# Nanobody mutants against an RsmG family methyltransferase from *Mycoplasmopsis cynos*

The target is an RsmG family class I SAM-dependent methyltransferase from *Mycoplasmopsis cynos*, possibly one domain of it.

Target sequence: MEKYSKKYELQRLCNENNWDFSLFQKYFDLIEEKNKVMNLTGFSGERLWEEGIFESLIFMLKITENQENKIILDIGAGAGFPSIPYALTRPRNKLVIYEPIQKRVNFLNLVVMNLI

Starting nanobody: QVQLVESGGGSVQAGGSLRLSCAASGKNPVIFAMGWFRQAPGKEREGVAALDGLFGSTYYADSVKGRFTVSLDNAKNTVYLQMNSLKPEDTALYYCAAGIASVYLPDDPDDYDYWGQGTQVTVSA

Every structure and every binding outcome described here is computed by a model; none has been measured. Residues are numbered sequentially along each chain.

## CDR1 and CDR3 along the target's 94–99 strand

The first mutant combines N to G at position 28, P to F at position 29 and S to T at position 102. In the parent, N28 lies against target Y98 and V105 and its side chain hydrogen-bonds to the backbone of E99. P29 packs on target V96 and Y98. S102, in CDR3, pairs backbone to backbone with target L95 and adds a side-chain hydrogen bond to that residue's backbone. Judged against the parent, the mutant's predicted hold on the target is firmer, and it becomes the new parent. G28 now pairs through its backbone with E99, F29 covers V96 and Y98, and T102 keeps both hydrogen bonds. K27 and V30 let go of target N109. The larger nonpolar surface of F29 may help, but the three mutations are not separated.

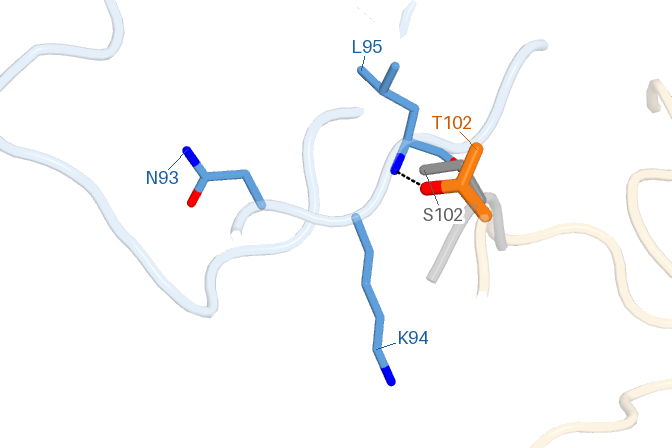
S to T at position 102 beside target N93, K94 and L95, with the old side chain gray, the new one orange and the target residues blue. Throughout, dashed lines are the polar contacts of just the one model drawn; the text counts only contacts that most of the models share.

The next mutant carries G to R at position 28, I to T at position 31 and Y to H at position 104. Parent G28 pairs with the backbone of target E99, I31 makes a backbone hydrogen bond to N109, and Y104 packs on R90. Predicted annotation for the triple mutant: affinity-reducing. The parent stands. R28 keeps the pairing, packs on target Y98 and P100, and hydrogen-bonds to the backbone of P100. T31 keeps its bond, but H104 has no lasting contact. Elsewhere V30 leaves V112, F55 leaves L88, and N74 loses its hydrogen bond to N114. The gains at R28 apparently do not cover these losses, though no single mutation can be blamed.

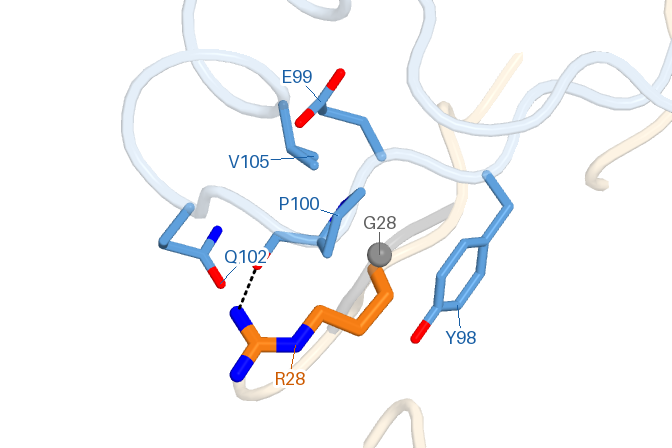
G to R at position 28 beside target Y98, E99, P100, Q102 and V105.

## CDR2 over target V112

Here L becomes Y at position 54 and I becomes D at position 100. Parent L54 packs on target V112 and pairs with its backbone; I100, in CDR3, packs on V96. If the binder is given both mutations, it will likely bind the target much worse, so the parent is kept. Y54 turns to target R90 and P91, with a side-chain hydrogen bond to the backbone of P91. Neighboring F55 loses L23, L88 and R90, while K27 gains Q102. D100 has only slight contact with L95 and V96, where a negative charge probably suits the nonpolar surroundings poorly.

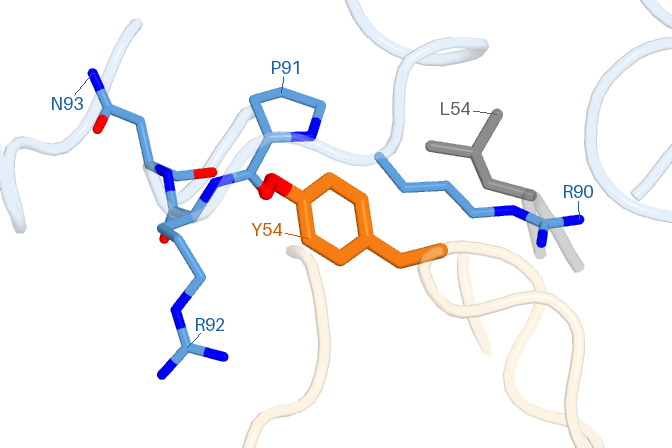
L to Y at position 54, with the old binder laid onto the new pose, beside target R90, P91, R92 and N93.

The following mutant pairs L to P at position 54 with G to I at position 56. L54 holds V112 as before, and G56 only grazes target I116. The double mutation seems, by prediction, to diminish affinity strongly, and the parent is unchanged. P54 loses both the packing and the backbone pairing at V112, keeping a faint touch on I116. I56 finds no stable partner. Losing the nonpolar grip on V112 is a likely cause, although the mutations were made together.

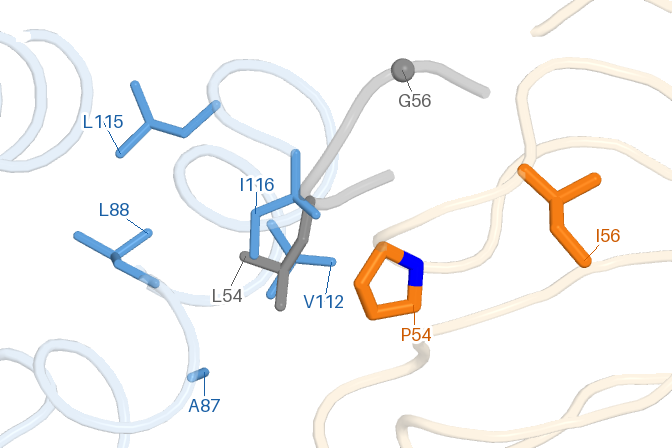
L to P at position 54 and G to I at position 56 beside target A87, L88, V112, L115 and I116.

## CDR1 at target V96, Y98 and E99

This mutant has F to M at position 29 and Y to N at position 104. Parent F29 packs on target V96 and Y98, and Y104 on R90. Were the binder to take on these mutations, the expected result would be a loss of binding; the parent stays. M29 holds Y98 but gives up V96, and N104 makes no steady contact. Methionine lacks the aromatic ring of phenylalanine, which may weaken this patch, but the change at 104 could contribute too.

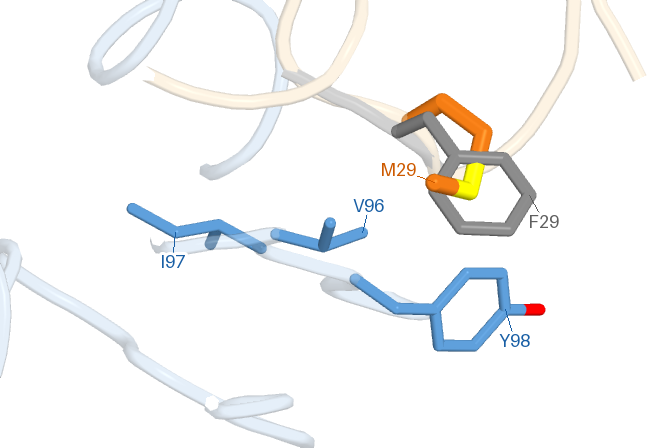
F to M at position 29 beside target V96, I97 and Y98.

Next come F to N at position 29 and I to F at position 31. F29 covers V96 and Y98, while I31 contributes its backbone hydrogen bond to target N109. Judged against the parent, this mutant's predicted hold is far looser, and it is not carried forward. N29 merely brushes I97, Y98, V105 and N109. F31 retains the backbone bond, and M34 newly packs on M113. A small polar side chain in place of a nonpolar aromatic one is the probable weakness.

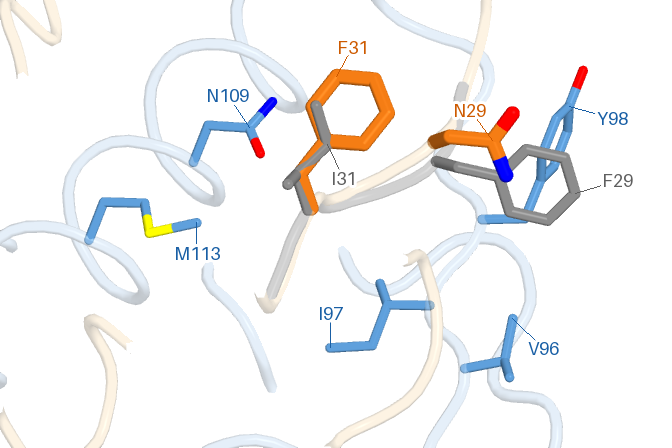
F to N at position 29 and I to F at position 31 beside target V96, I97, Y98, N109 and M113.

A further mutant joins G to L at position 28 with A to V at position 101. G28 pairs with the backbone of E99; A101, in CDR3, packs on target K94. Predicted annotation: strongly affinity-reducing. The parent remains. L28 packs on Y98 and P100 but loses the pairing with E99. V101 stays on K94, I100 drops its contact with V96, and N74 gains L110. The added nonpolar contact at L28 seems not to repay what is lost around it.

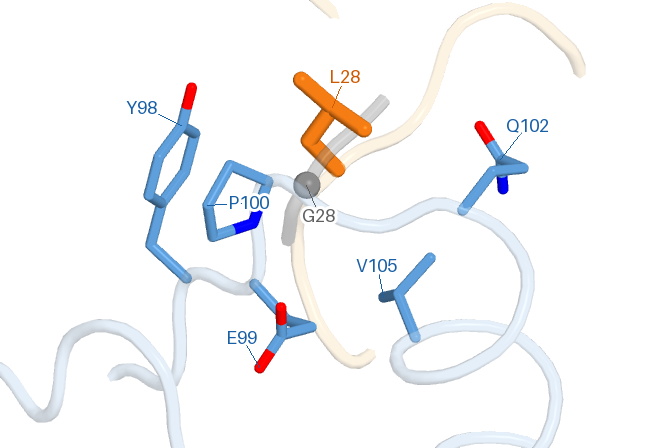
G to L at position 28 beside target Y98, E99, P100, Q102 and V105.

## The nonpolar center at target I97 and V112

F to N at position 32 is combined with L to I at position 54. Parent F32 packs on target I97 and V112, and L54 packs on and pairs with V112. If the binder is given this pair, it will likely bind the target much worse; the parent holds its place. N32 has only marginal contact with L95 and V112. I54 still packs on V112 but without the backbone pairing. Polar asparagine is probably a poor replacement for phenylalanine between these nonpolar residues.

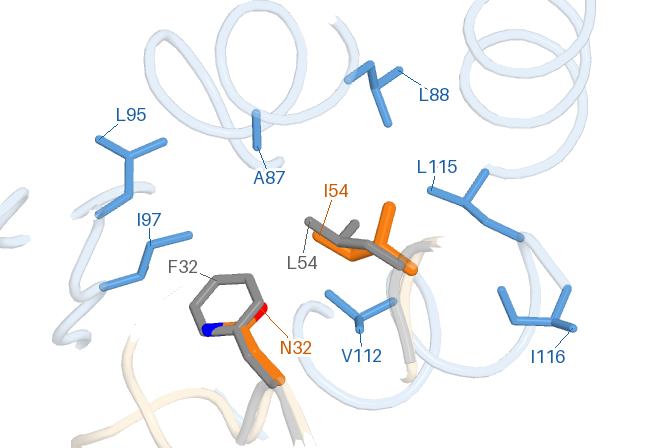
L to I at position 54 and F to N at position 32 beside target A87, L88, L95, I97, V112, L115 and I116.

Another mutant brings V to Q at position 30 and T to M at position 102. V30 packs on target I97, L108 and V112 and pairs with the backbone of I97, while T102 bonds to the backbone of L95 through both backbone and side chain. The double mutation seems, by prediction, to diminish affinity severely, leaving the parent in place. The model settles on no reliable pose, so there are no new contacts to interpret. Polar Q30 in a nonpolar site is one plausible problem; M102, whose side chain cannot replace threonine's hydroxyl, is another.

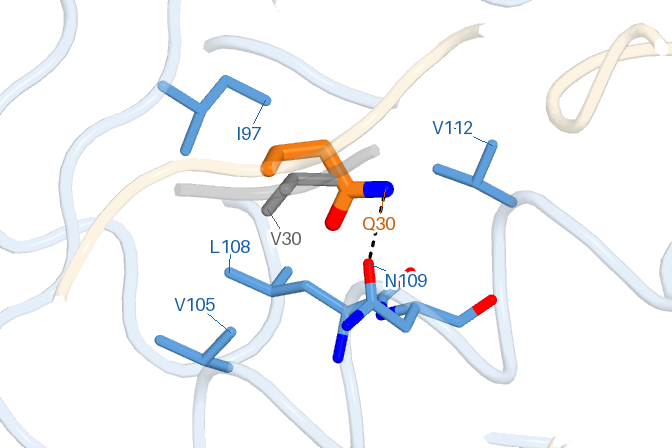
V to Q at position 30 beside target I97, V105, L108, N109 and V112.

Three CDR1 mutations follow: G to N at position 28, F to L at position 29 and F to W at position 32. Their parent residues pair with E99, pack on V96 and Y98, and pack on I97 and V112, respectively. Were the binder to take them on, the expected result would be no clear change in binding, and the parent is retained. N28 keeps the pairing, packs on Y98 and E99, and hydrogen-bonds to the backbones of E99 and P100. W32 adds I84, A87 and a side-chain hydrogen bond to the backbone of L95. Against that, L29 and I100 both lose V96. Gains and losses may roughly cancel.

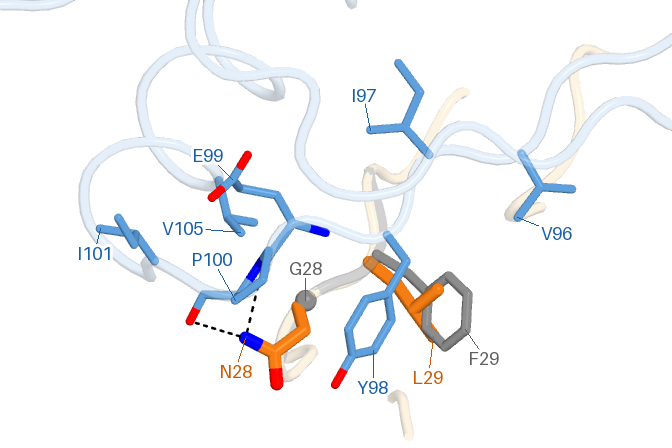
G to N at position 28 and F to L at position 29 beside target V96, I97, Y98, E99, P100, I101 and V105.

## CDR2 at target V112 and M113

G to F at position 53 is made with V to G at position 103. G53 only skims target V112 and M113, and V103 has no steady contact. Judged against the parent, the mutant's predicted hold is firmer, and it becomes the new parent. F53 packs on V112 and M113, and N77 also reaches M113. L54 loses its backbone pairing with V112, and G103 still touches nothing firmly. The new aromatic surface at F53 is the likeliest contributor, though G103 is not excluded.

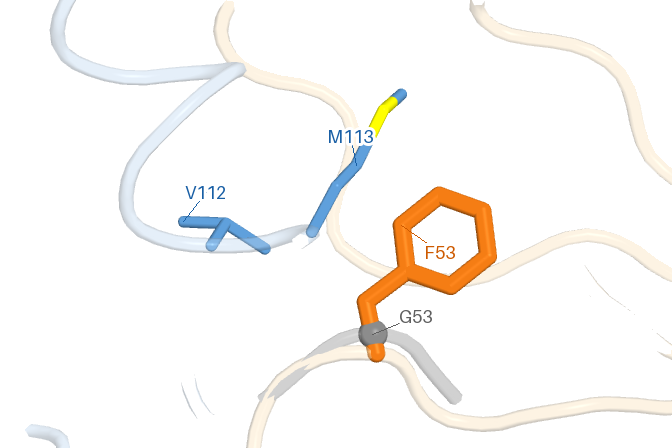
G to F at position 53 beside target V112 and M113.

## CDR1 near target N109 and Q102

Now F becomes W at position 29 and I becomes N at position 31. F29 packs on V96 and Y98; I31 hydrogen-bonds to N109 through its backbone. Predicted annotation: affinity-reducing. The parent stays. W29 keeps both packing partners and adds a backbone hydrogen bond to N109, N31 keeps its own, and V30 loses V112. That one loss hardly explains the result.

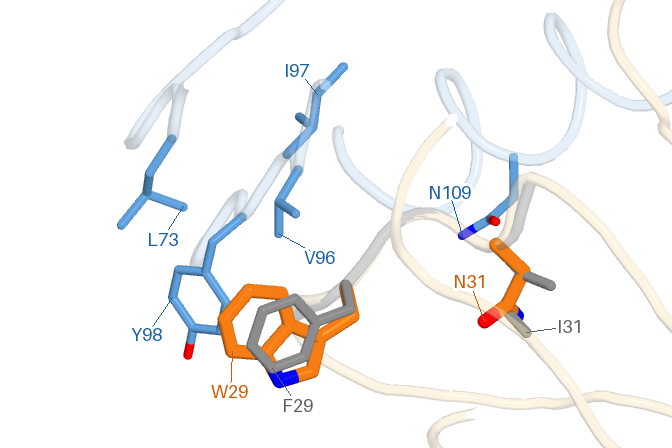
F to W at position 29 and I to N at position 31 beside target L73, V96, I97, Y98 and N109.

G to Y at position 26 is then tested with V to M at position 30. G26 lightly touches target Q102, while V30 packs on I97, L108 and V112 and pairs with I97. If the binder is given both, it will likely bind the target much worse, and the parent is kept. Y26 makes a backbone hydrogen bond to Q102 and packs on N109. M30 preserves V30's contacts and adds I84, but N77 leaves M113. The contacts do not account for so large a predicted drop.

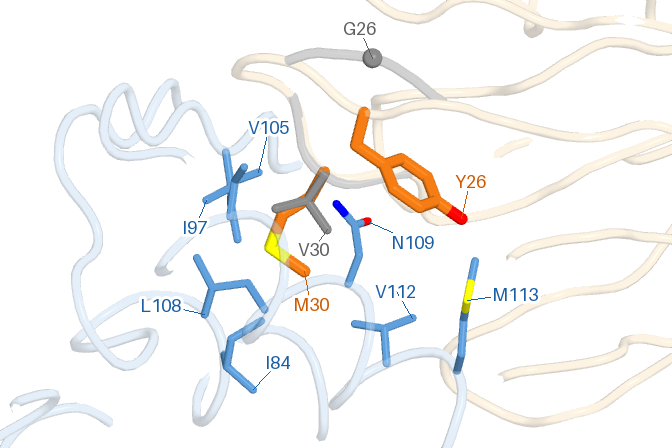
V to M at position 30 and G to Y at position 26 beside target I84, I97, V105, L108, N109, V112 and M113.

## CDR2 at target L23, L88 and R90

This mutant unites G to N at position 28, F to Y at position 53 and F to N at position 55. G28 pairs with E99, F53 packs on V112 and M113, and F55 packs on target L23, L88 and R90. The triple mutation seems, by prediction, to diminish affinity; the parent remains. N28 keeps the pairing, packs on Y98, and hydrogen-bonds to the backbones of E99 and P100. Y53 holds both partners, but N55 only grazes R90 and I116. Losing the nonpolar contact of F55 is the likeliest weakness.

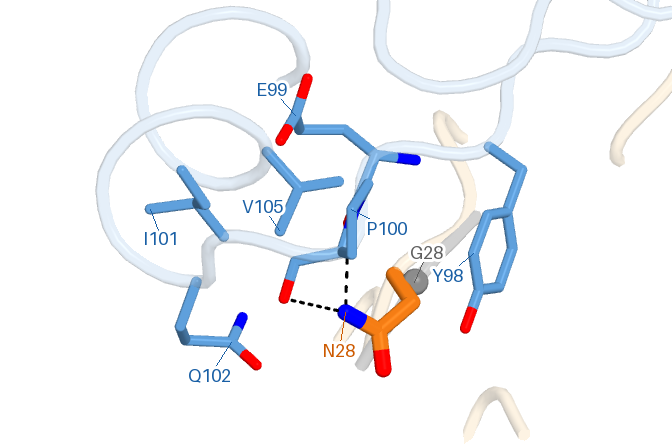
G to N at position 28 beside target Y98, E99, P100, I101, Q102 and V105.

F to P at position 29 comes with F to G at position 53. The two phenylalanines cover V96 with Y98 and V112 with M113. Were the binder to take on both mutations, the expected result would be a large loss of binding, so the parent stands. P29 keeps only Y98, and G53 grazes V112, M113 and I116. L54 regains its pairing with V112, but N74 loses its hydrogen bond to N114 and N77 leaves M113. Giving up two aromatic surfaces together probably costs more than the pairing returns.

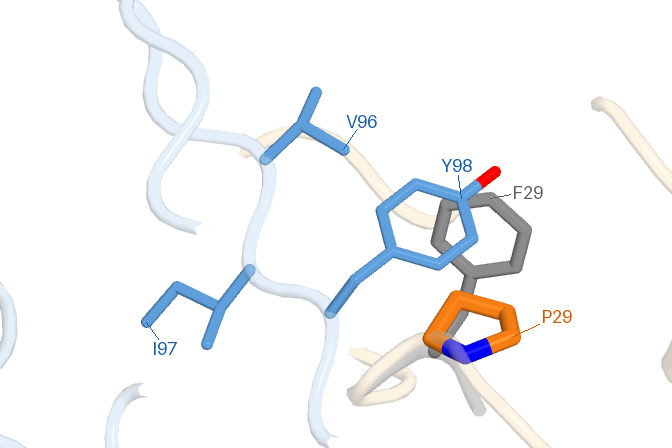
F to P at position 29 beside target V96, I97 and Y98.

The next set is F to Y at position 53, F to E at position 55 and A to Y at position 101. F53 packs on V112 and M113, F55 on L23, L88 and R90, and A101 lightly touches K94, L95 and V96. Judged against the parent, the mutant's predicted hold is looser, and it is set aside. Y53 keeps its partners and Y101 packs on I71 and V96, but E55 barely meets R90. A charged side chain is probably a poor match for L23 and L88, even with R90 nearby.

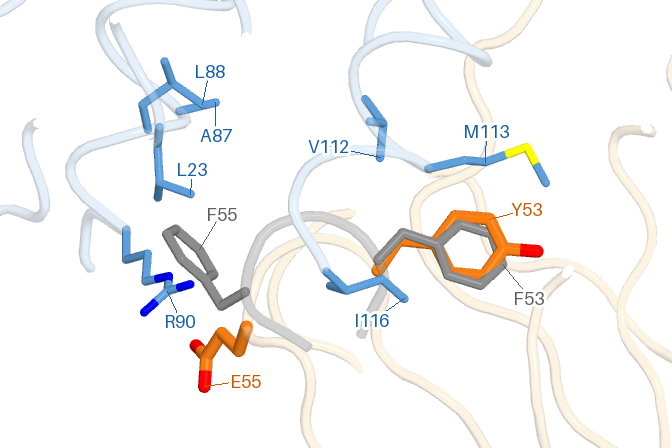
F to Y at position 53 and F to E at position 55 beside target L23, A87, L88, R90, V112, M113 and I116.

## The end of CDR3 near target K94

Y to V at position 104 is joined by P to G at position 106. Neither parent residue has a steady target contact. Predicted annotation: affinity-enhancing. This mutant replaces the parent. V104 lightly touches target K94, G103 gains a backbone hydrogen bond to K94, and G106 remains without contact. The new bond may help, but these small changes explain the result only in part.

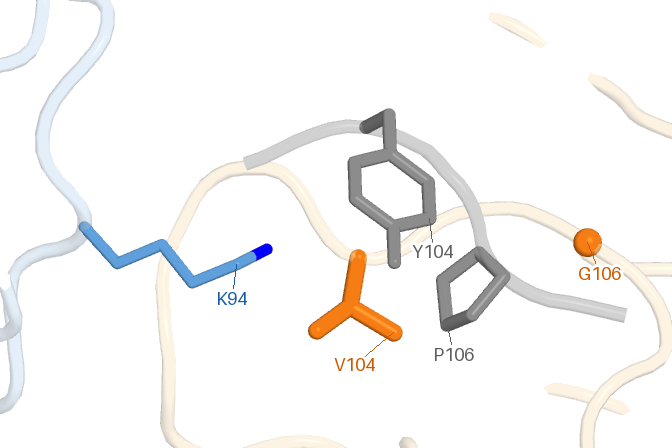
Y to V at position 104 and P to G at position 106, with the old binder laid onto the new pose, beside target K94.

This last mutant is the overall best, with a large predicted improvement over the starting nanobody.

Final nanobody: QVQLVESGGGSVQAGGSLRLSCAASGKGFVIFAMGWFRQAPGKEREGVAALDFLFGSTYYADSVKGRFTVSLDNAKNTVYLQMNSLKPEDTALYYCAAGIATGVLGDDPDDYDYWGQGTQVTVSA

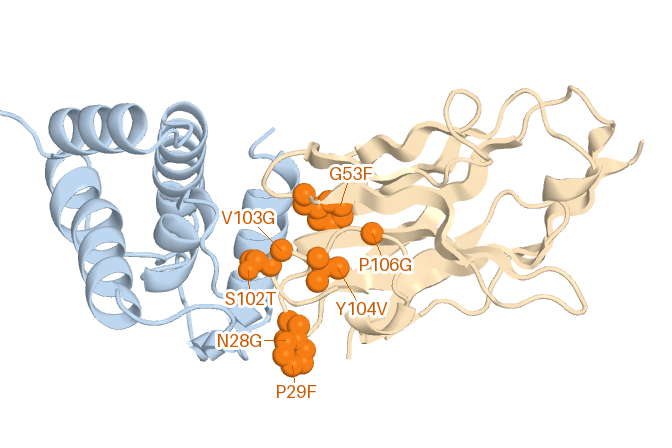
The whole final complex, with the target pale blue, the binder pale orange and the side chains that differ from the start shown as orange spheres.

## What this target wants from a binder

The predictions favor a nonpolar CDR1 and CDR2 surface. Binder F29 should cover target V96 and Y98: N, M, P and W all appear in weaker mutants, and L only in a neutral one. V30 suits I97, L108 and V112, while Q and M accompany large losses. Position 32 calls for an aromatic side chain; W is tolerated in one combination, whereas N accompanies a large loss.

In CDR2, L54 is best left alone, since Y, P and I all occur in much weaker mutants. F53 is favored at V112 and M113; Y keeps those contacts, but its own effect is unresolved. F55 should stay nonpolar over L23 and L88, avoiding N and E.

Along the strand, G28 preserves the pairing with E99. N28 does too, though its value is uncertain, while R and L appear only in weaker mutants. In CDR3, I100 fits V96 better than D is expected to, and T102 bonds well to L95. The benefits of G103, V104 and G106 are less certain because each arrived with another mutation. Above all, the predictions advise against placing polar or charged side chains where the target presents nonpolar ones, and against counting new contacts as gains when established ones are lost.